# Mutating a minibinder against an armadillo repeat protein

The binder covers a mostly helical surface near the N-terminus of the target, the armadillo repeat protein deleted in velo-cardio-facial syndrome homolog from ray-finned fishes (Actinopteri). This surface mixes hydrophobic side chains with polar and charged ones.

Target sequence: MVMLGSSQWSNYIRATVRKEKGLPILVELLRSDSDKVVRAVSIALRNLSIDRRNKDLIGSYAMRDLVSNLPSGQQRPAKNLEEDTVVAILNTIHEIVTDSSENARSLAQAQAIEKLVAINRTSQSARETKAASHVLQTVWSYKELRNALTKDGWNKSHFQPTATVTPKATKNGKPGYDDTPSP

Starting binder, 68 residues: EELLFDLDKNSKAYRQVRQRLRKLLKVYRASKGSPISPEDKKRLEKIAEDALQPFAKLFDDDDDDDDD

In silico complex, binder last:
Amino acid sequence: MVMLGSSQWSNYIRATVRKEKGLPILVELLRSDSDKVVRAVSIALRNLSIDRRNKDLIGSYAMRDLVSNLPSGQQRPAKNLEEDTVVAILNTIHEIVTDSSENARSLAQAQAIEKLVAINRTSQSARETKAASHVLQTVWSYKELRNALTKDGWNKSHFQPTATVTPKATKNGKPGYDDTPSP
Amino acid sequence: EELLFDLDKNSKAYRQVRQRLRKLLKVYRASKGSPISPEDKKRLEKIAEDALQPFAKLFDDDDDDDDD
């Protein structure tokens, strides 16, 4: 029961970080080549983006750097981040686009959809695929973005969970688009 | 540490955190154009963890993503 004051302090601190110009420092640190620094900064940005004004600023100025840290298909990207860090980045992106179709548009404009779809479909980490699919589902929930996404070649099935949540997963399969085509 | 969440004290505590963030950024910029020794990398990581730890606690209600 003692956490009530904590919630009020969190809102105060989030506003104070913005007013003291802390957000640009955090965005710069996303470019660190240290996995632990990127993870810590991503977690901080996620918390800060609960504040609506911070969410707008973070979506405008940090999105490209967040996306650039994501792996492209789980191959060894130039910046080889650990699973916990990739998940932290994905959860941070999800918070940034939640309740903001403008930030979801910025995410797509940062060329993130291809990376997110690749993670959702090919990552061997269930935590990564779950986090990526949450971002994709949230993006698709914005109906006003669907025409642009379709024009770029994406369709609804790219924004659905891939059933790799169960390991050893060959047979998940349920659902309509399940992958299995009948040969 | 309830002390860190008093409105007046939180403002002062945040300035200390901001000063640590500025130190972190200064050290990061000084090192980012050259290879970093493993010892310097550990030092940078420790400075970053110390500076950013309070933000991980800012949302303890929280959706926490506990990536420890």
């Amino acid at each position: 029961m003692v956490m009530l004051g904590s919630s009020q302090w969190s809102n105060y601190i989030r506003a104070t970080v913005r007013k003291e110009k802390g957000l640009p420092i955090l965005v710069e640190l996303l470019r660190s080549d240290s996995d632990k620094v990127v993870r810590a900064v991503s977690i901080a940005l996620r918390n800060l983006s609960i504040d609506r004004r911070n969410k707008d600023l973070i979506g405008s100025y940090a999105m490209r750097d967040l996306v650039s840290n994501l792996p492209s298909g789980q191959q060894r990207p130039a910046k080889n981040l650990e699973e916990d860090t990739v998940v932290a980045i994905l959860n941070t992106i999800h918070e940034i686009v939640t309740d903001s179709s403008e930030n979801a548009r910025s995410l797509a404009q940062a060329q993130a959809i291809e990376k997110l779809v690749a993670i959702n479909r090919t990552s061997q980490s269930a935590r990564e695929t779950k986090a990526a699919s949450h971002v994709l589902q949230t993006v698709w929930s914005y109906k006003e973005l669907r025409n642009a996404l379709t024009k770029d070649g994406w369709n609804k099935s790219h924004f659905q969970p891939t059933a790799t949540v169960t390991p050893k997963a060959t047979k998940n399969g349920k659902p309509g688009y399940d992958d299995t085509p009948s040969p | 540490e309830e002390l860190l969440f008093d409105l007046d004290k939180n403002s002062k505590a945040y300035r200390q955190v901001r000063q640590r963030l500025r130190k972190l950024l200064k050290v990061y910029r000084a090192s980012k154009g050259s290879p970093i020794s493993p010892e310097d990398k550990k030092r940078l990581e420790k400075i970053a963890e110390d500076a950013l730890q309070p933000f991980a606690k800012l949302f303890d209600d929280d959706d926490d993503d506990d990536d420890d």

The binder's first helix runs along target residues W9 to S32, and its second crosses target V37, A40, V41 and A44 before giving way to an acidic tail. All structures and binding effects here are computed rather than measured, and may be mistaken. Each candidate is made from, and compared with, the best design so far, called the parent. Mutations always refer to the binder.

## 1. L25M

Should the binder carry L25M, its affinity is predicted to hold about steady. In the first helix, L25 rests against target I25 and E28. Methionine keeps only the I25 contact, and the pose shifts. The site appears to accept either hydrophobic side chain, and the parent is retained.

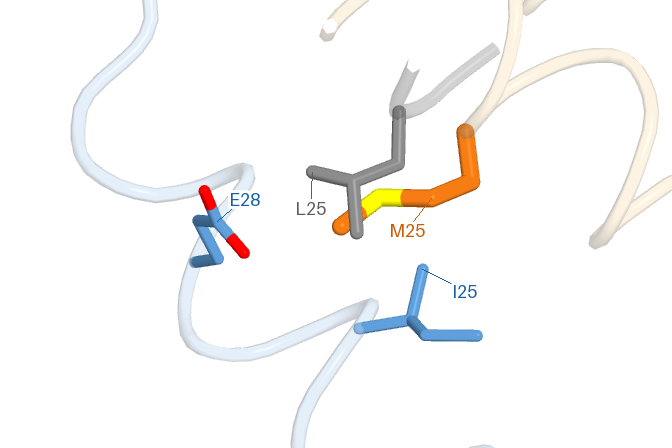
L25M beside target I25 and E28, with the old side chain gray, the new one orange and target residues blue. Here and below, any dashes link polar atoms that lie close in one sampled model; the text goes by what most predictions agree on, which may be fewer bonds.

## 2. L24Y+L52K

Under L24Y+L52K, predicted affinity moves downward. In the parent, L24 of the first helix meets target L29, while L52 of the second covers target A40, V41 and A44. The candidate cannot be placed reliably. A charge on that nonpolar patch is a plausible cause, though the bulkier tyrosine could also interfere. Both mutations are dropped.

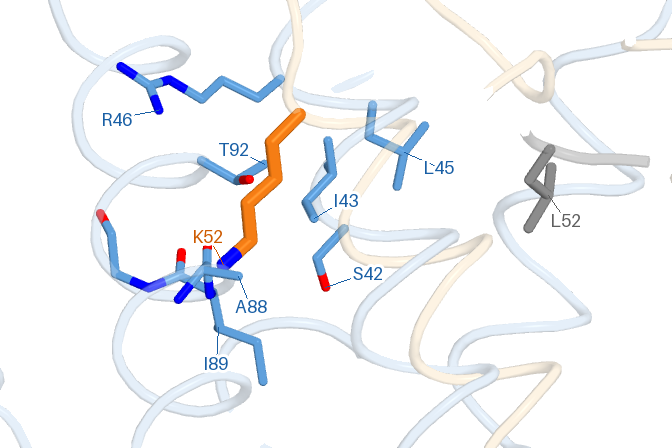
L52K superposed on the parent's pose, with target residues including I43, R46, A88 and I89.

## 3. L52D+F59M

The L52D+F59M variant is predicted to bind more weakly than the parent. Aspartate puts a short, charged side chain where leucine covers target A40, V41 and A44. Methionine removes the ring that binder F59, just past the second helix, lays against target I43, N47 and I50. No dependable pose emerges, and either change could be responsible. The parent stays.

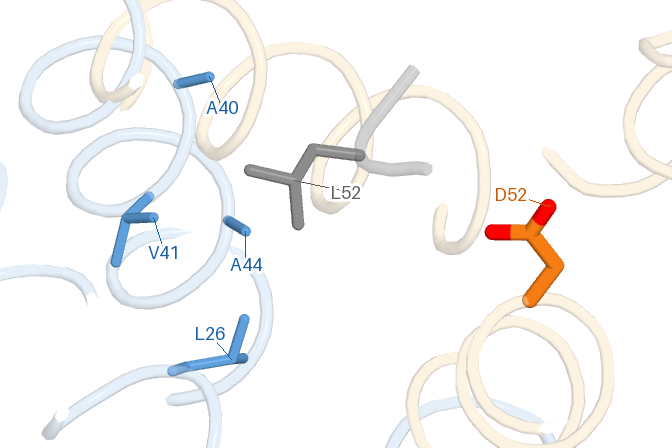
L52D superposed on the parent's pose, with target L26, A40, V41 and A44.

## 4. F5E+K32Y

Should the binder carry F5E+K32Y, its affinity is expected to fall. F5, in the N-terminal loop, has no consistent target contact, and K32, in the first helix, only grazes target E28. The candidate's placement is uncertain, and such sparse contacts do not explain the decline. Neither mutation is kept.

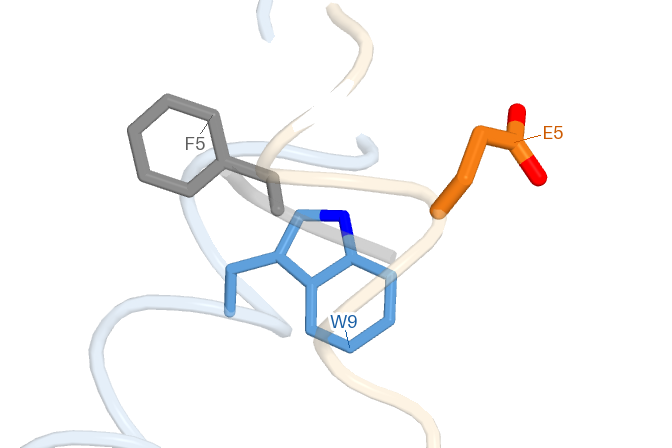
F5E superposed on the parent's pose, with target W9.

## 5. N10A+Y28F

Under N10A+Y28F, computed affinity declines. Near one end of the first helix, N10 lies against target W9 and Y12. Near the other, Y28 contacts target L29 and S32 and hydrogen-bonds to the backbone of target R31. Phenylalanine lacks the hydroxyl that presumably makes this bond, but with two mutations and no reliable pose, the cause stays open. The parent is retained.

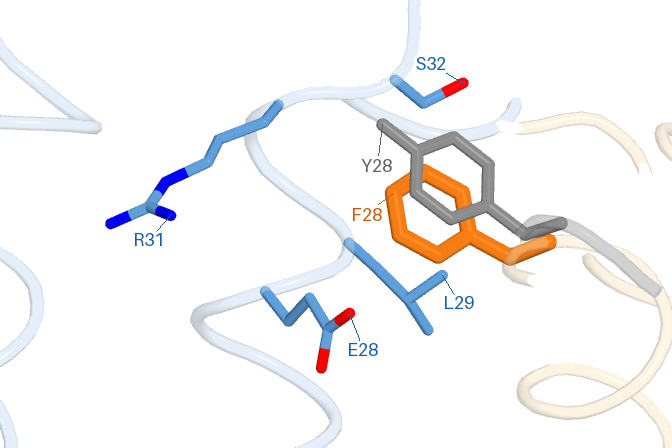
Y28F with target E28, L29, R31 and S32.

## 6. R29K

The R29K variant is a weaker predicted binder than the parent. R29, in the first helix, forms a salt bridge with target E28, and the lysine version yields no trustworthy pose. Because the charge is conserved, arginine's longer reach or its several hydrogen-bond donors may be what matters in this parent. Arginine stays.

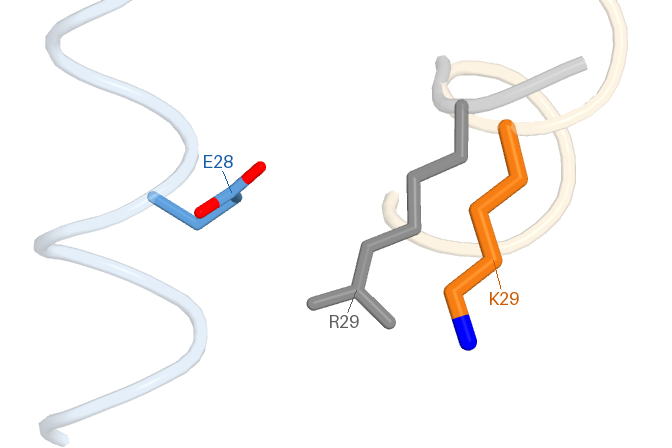
R29K superposed on the parent's pose, with target E28.

## 7. S11G

Should the binder carry S11G, its modelled affinity stays about the same. S11, early in the first helix, just brushes target Y12. Glycine makes no lasting contact, and the pose shifts. The serine seems to contribute little, but removing it brings no clear benefit, so the parent is unchanged.

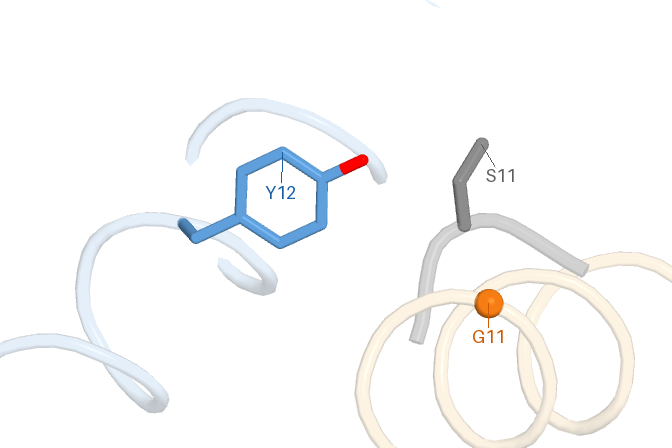
S11G with target Y12.

## 8. Y14K

Under Y14K, predicted affinity moves upward. In the first helix, Y14 sits against target T16, V17 and E20, whereas lysine only skims target Y12, T16 and E20. The pose shifts: binder V17 gains target T16 and V17, binder L21 reaches target G22, and binder F55 leaves target L48.

Removing the bulky ring may let neighboring residues settle onto the target, and a positive charge should suit the acidic E20, although no salt bridge from K14 appears in this model. The candidate becomes the parent.

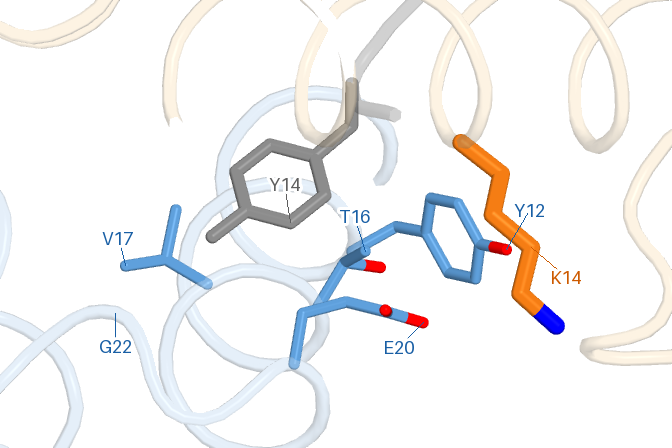
Y14K with target Y12, T16, V17, E20 and G22.

## 9. F5L+F55L

The F5L+F55L variant is predicted to bind far more weakly than the parent. F5 has no stable contact, while F55, in the second helix, rests on target V17. With both rings gone, the binder has no well-defined placement. Leucine may be too small to stand in for F55, but the pair does not isolate that effect. Both phenylalanines stay.

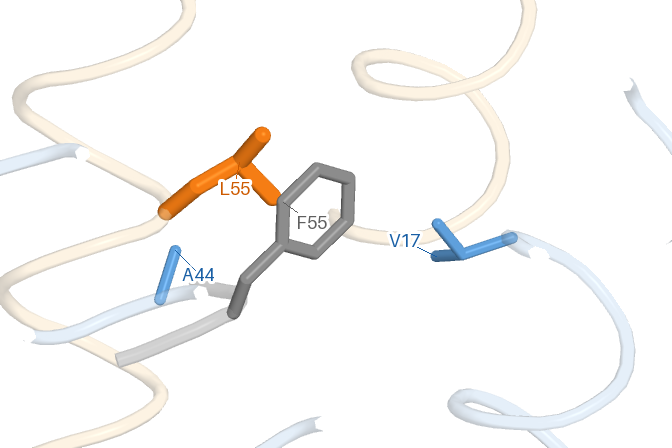
F55L with target V17 and A44.

## 10. E1N+F59L

Should the binder carry E1N+F59L, its affinity is predicted to rise sharply. Position 1 makes no consistent contact as either residue. In the current parent, F59 lies among target S10, I13, R14, N47 and L48, with backbone hydrogen bonds to R14 and N47. L59 instead contacts target S6 and forms backbone hydrogen bonds with target S10 and R14, while binder D60 gains target I50.

The smaller side chain may let this loop seat better against the target's N-terminal helix. That makes F59L the likelier contributor, though it is not tested alone. Both mutations are carried forward.

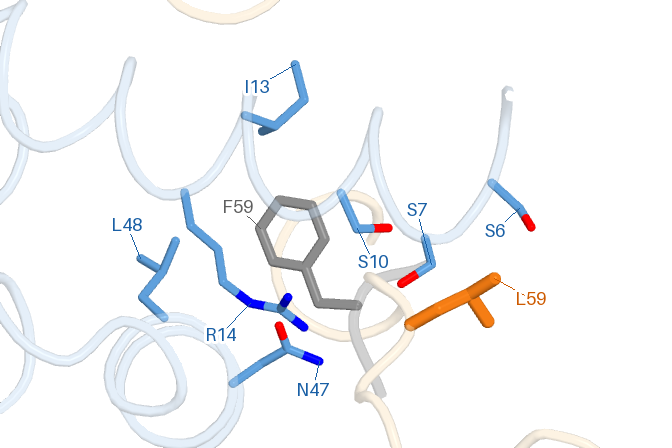
F59L with target S6, S7, S10, I13, R14, N47 and L48.

## 11. E49W+K57P

Under E49W+K57P, computed affinity drops steeply. Both positions are in the second helix. E49 lies against the oppositely charged target K36, whereas tryptophan meets target A40. K57 has only a glancing contact with target N47, and proline moves to target W9.

As the pose shifts, binder A56 loses its backbone hydrogen bond to target N47, and binder L59 loses both its S6 contact and its bond to S10. Proline, which lacks an amide hydrogen and restricts the backbone, may distort the helix end, although tryptophan's bulk could also displace the binder. Neither is kept.

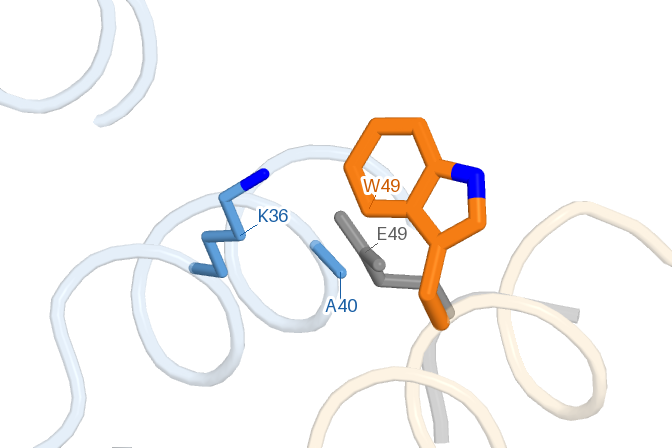
E49W with target K36 and A40.

## 12. L3I+N10A

The L3I+N10A variant is a stronger predicted binder than the parent. Neither L3 nor N10 holds a steady contact in this parent. I3, in the N-terminal loop, grazes target Q8, and A10 nestles against target W9 and Y12. Binder K14 also firms up against target T16 and gains a salt bridge with target E20.

Alanine's small, helix-favoring side chain plausibly suits these aromatic rings. However, N10A also appears in candidate 5, with a different parent and partner and a predicted loss, so it cannot take sole credit. Both mutations enter the parent.

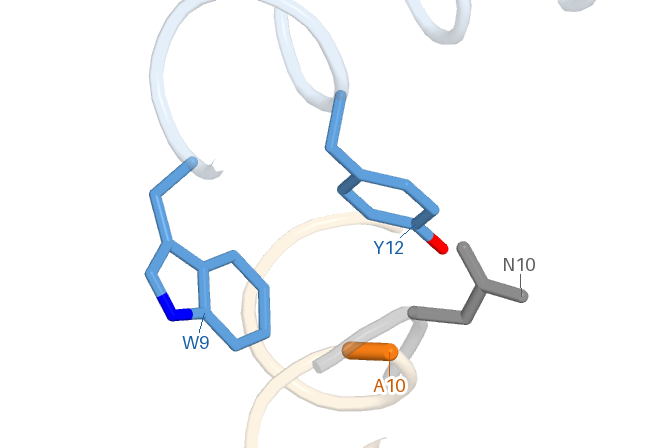
N10A with target W9 and Y12, the earlier binder superposed on the new pose.

## 13. K9P+L52D

Should the binder carry K9P+L52D, its affinity is expected to fall a long way. K9 leans on target W9, and L52 still covers target A40, V41 and A44. The candidate has no reliable pose. Proline may disturb the start of the first helix, and aspartate would be costly to bury. All three candidates with a charge at position 52 are predicted to be weaker, though each carries a second mutation. The parent stays.

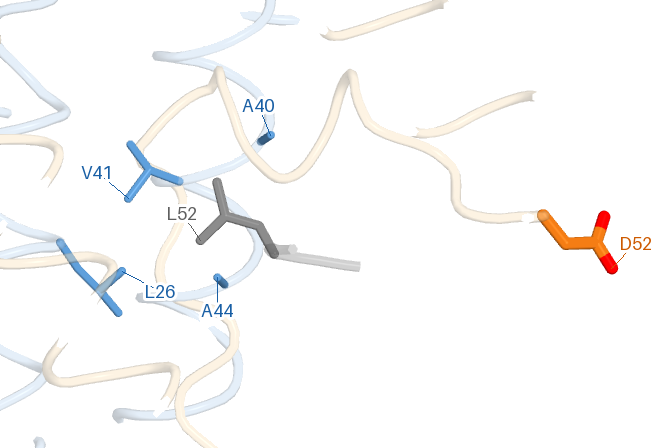
L52D on the parent's pose, surrounded by target L26, A40, V41 and A44.

## 14. Y28F+L58M

Under Y28F+L58M, modelled affinity moves downward. Position 28 contacts target E28 with or without its hydroxyl. In the loop after the second helix, L58 fits against target S10, I13 and R14 and makes a backbone hydrogen bond with target N47. Methionine touches I13 and N47 but lacks that bond.

Binder L59 loses its backbone bonds to target S10 and R14, and binder A10 leaves target W9. New contacts from binder A13, F55 and L59 apparently do not compensate. The pattern suggests an unseated loop, but Y28F, also present in candidate 5, may share the blame. Both are dropped.

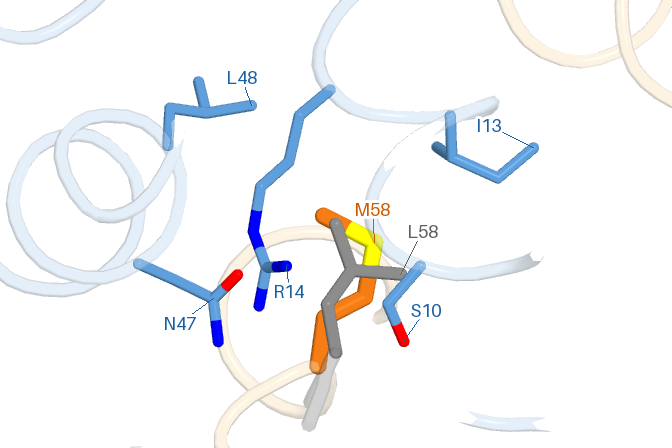
L58M with target S10, I13, R14, N47 and L48.

## 15. A48M+D61G

The A48M+D61G variant is about equal to the parent in predicted binding. In the second helix, A48 scarcely reaches target V37, while methionine contacts both V37 and target L29. Position 61, in the tail, stays unengaged. Binder A13 gains target W9 and binder Y28 gains target L29 and S32, but binder A10 leaves W9, and binder V17 and L21 leave target E20. These changes may cancel out, and the parent is retained.

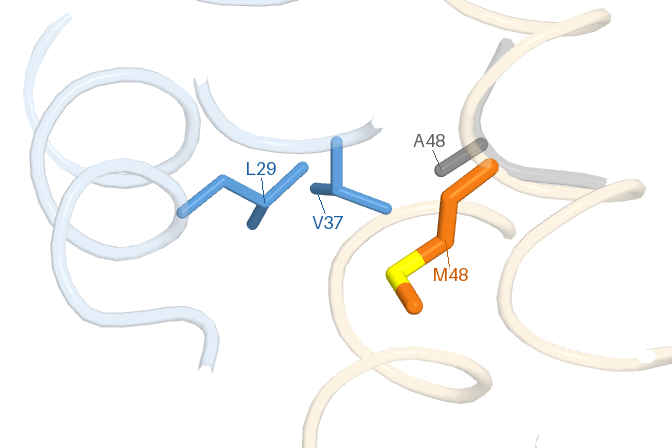
A48M with target L29 and V37.

## The final design and what the target favors

The best design is candidate 12, which combines E1N+L3I+N10A+Y14K+F59L. It has a confidently modelled interface and is predicted to bind far better than the starting binder.

Final sequence: NEILFDLDKASKAKRQVRQRLRKLLKVYRASKGSPISPEDKKRLEKIAEDALQPFAKLLDDDDDDDDD

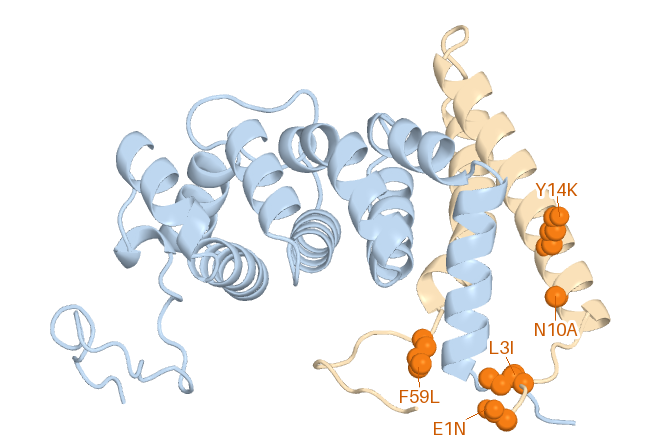
The final complex, with the target pale blue, the binder pale orange and side chains that differ from the start as orange spheres.

Along the binder's first helix, the predictions favor lysine over tyrosine at position 14, where it joins R18 in salt bridges to target E20. Binder K9 and a small A10 meet target W9, and hydrophobic V17, L21, L24 and L25 line the surface from target T16 to L29. Methionine is tolerated at 25. Arginine is preferred to lysine at 29 in the starting design, although that position is not among the final contacts.

In the second helix and following loop, the predictions favor L52 over target A40, V41 and A44, and aromatic F55 against target I13 and V17. Binder E45 and E49 supply polar partners for target S34 and K36. Leucines at 58 and 59 accompany backbone hydrogen bonds to target S10, R14 and N47, and both candidates that lose some of these bonds have lower predicted affinity.

The predictions argue against a charge at 52, proline at 9 or 57, tryptophan at 49, a smaller residue at 55, phenylalanine at 28, methionine at 58 and loss of the ring at 5. These cautions all come from paired mutations, so each is tentative on its own.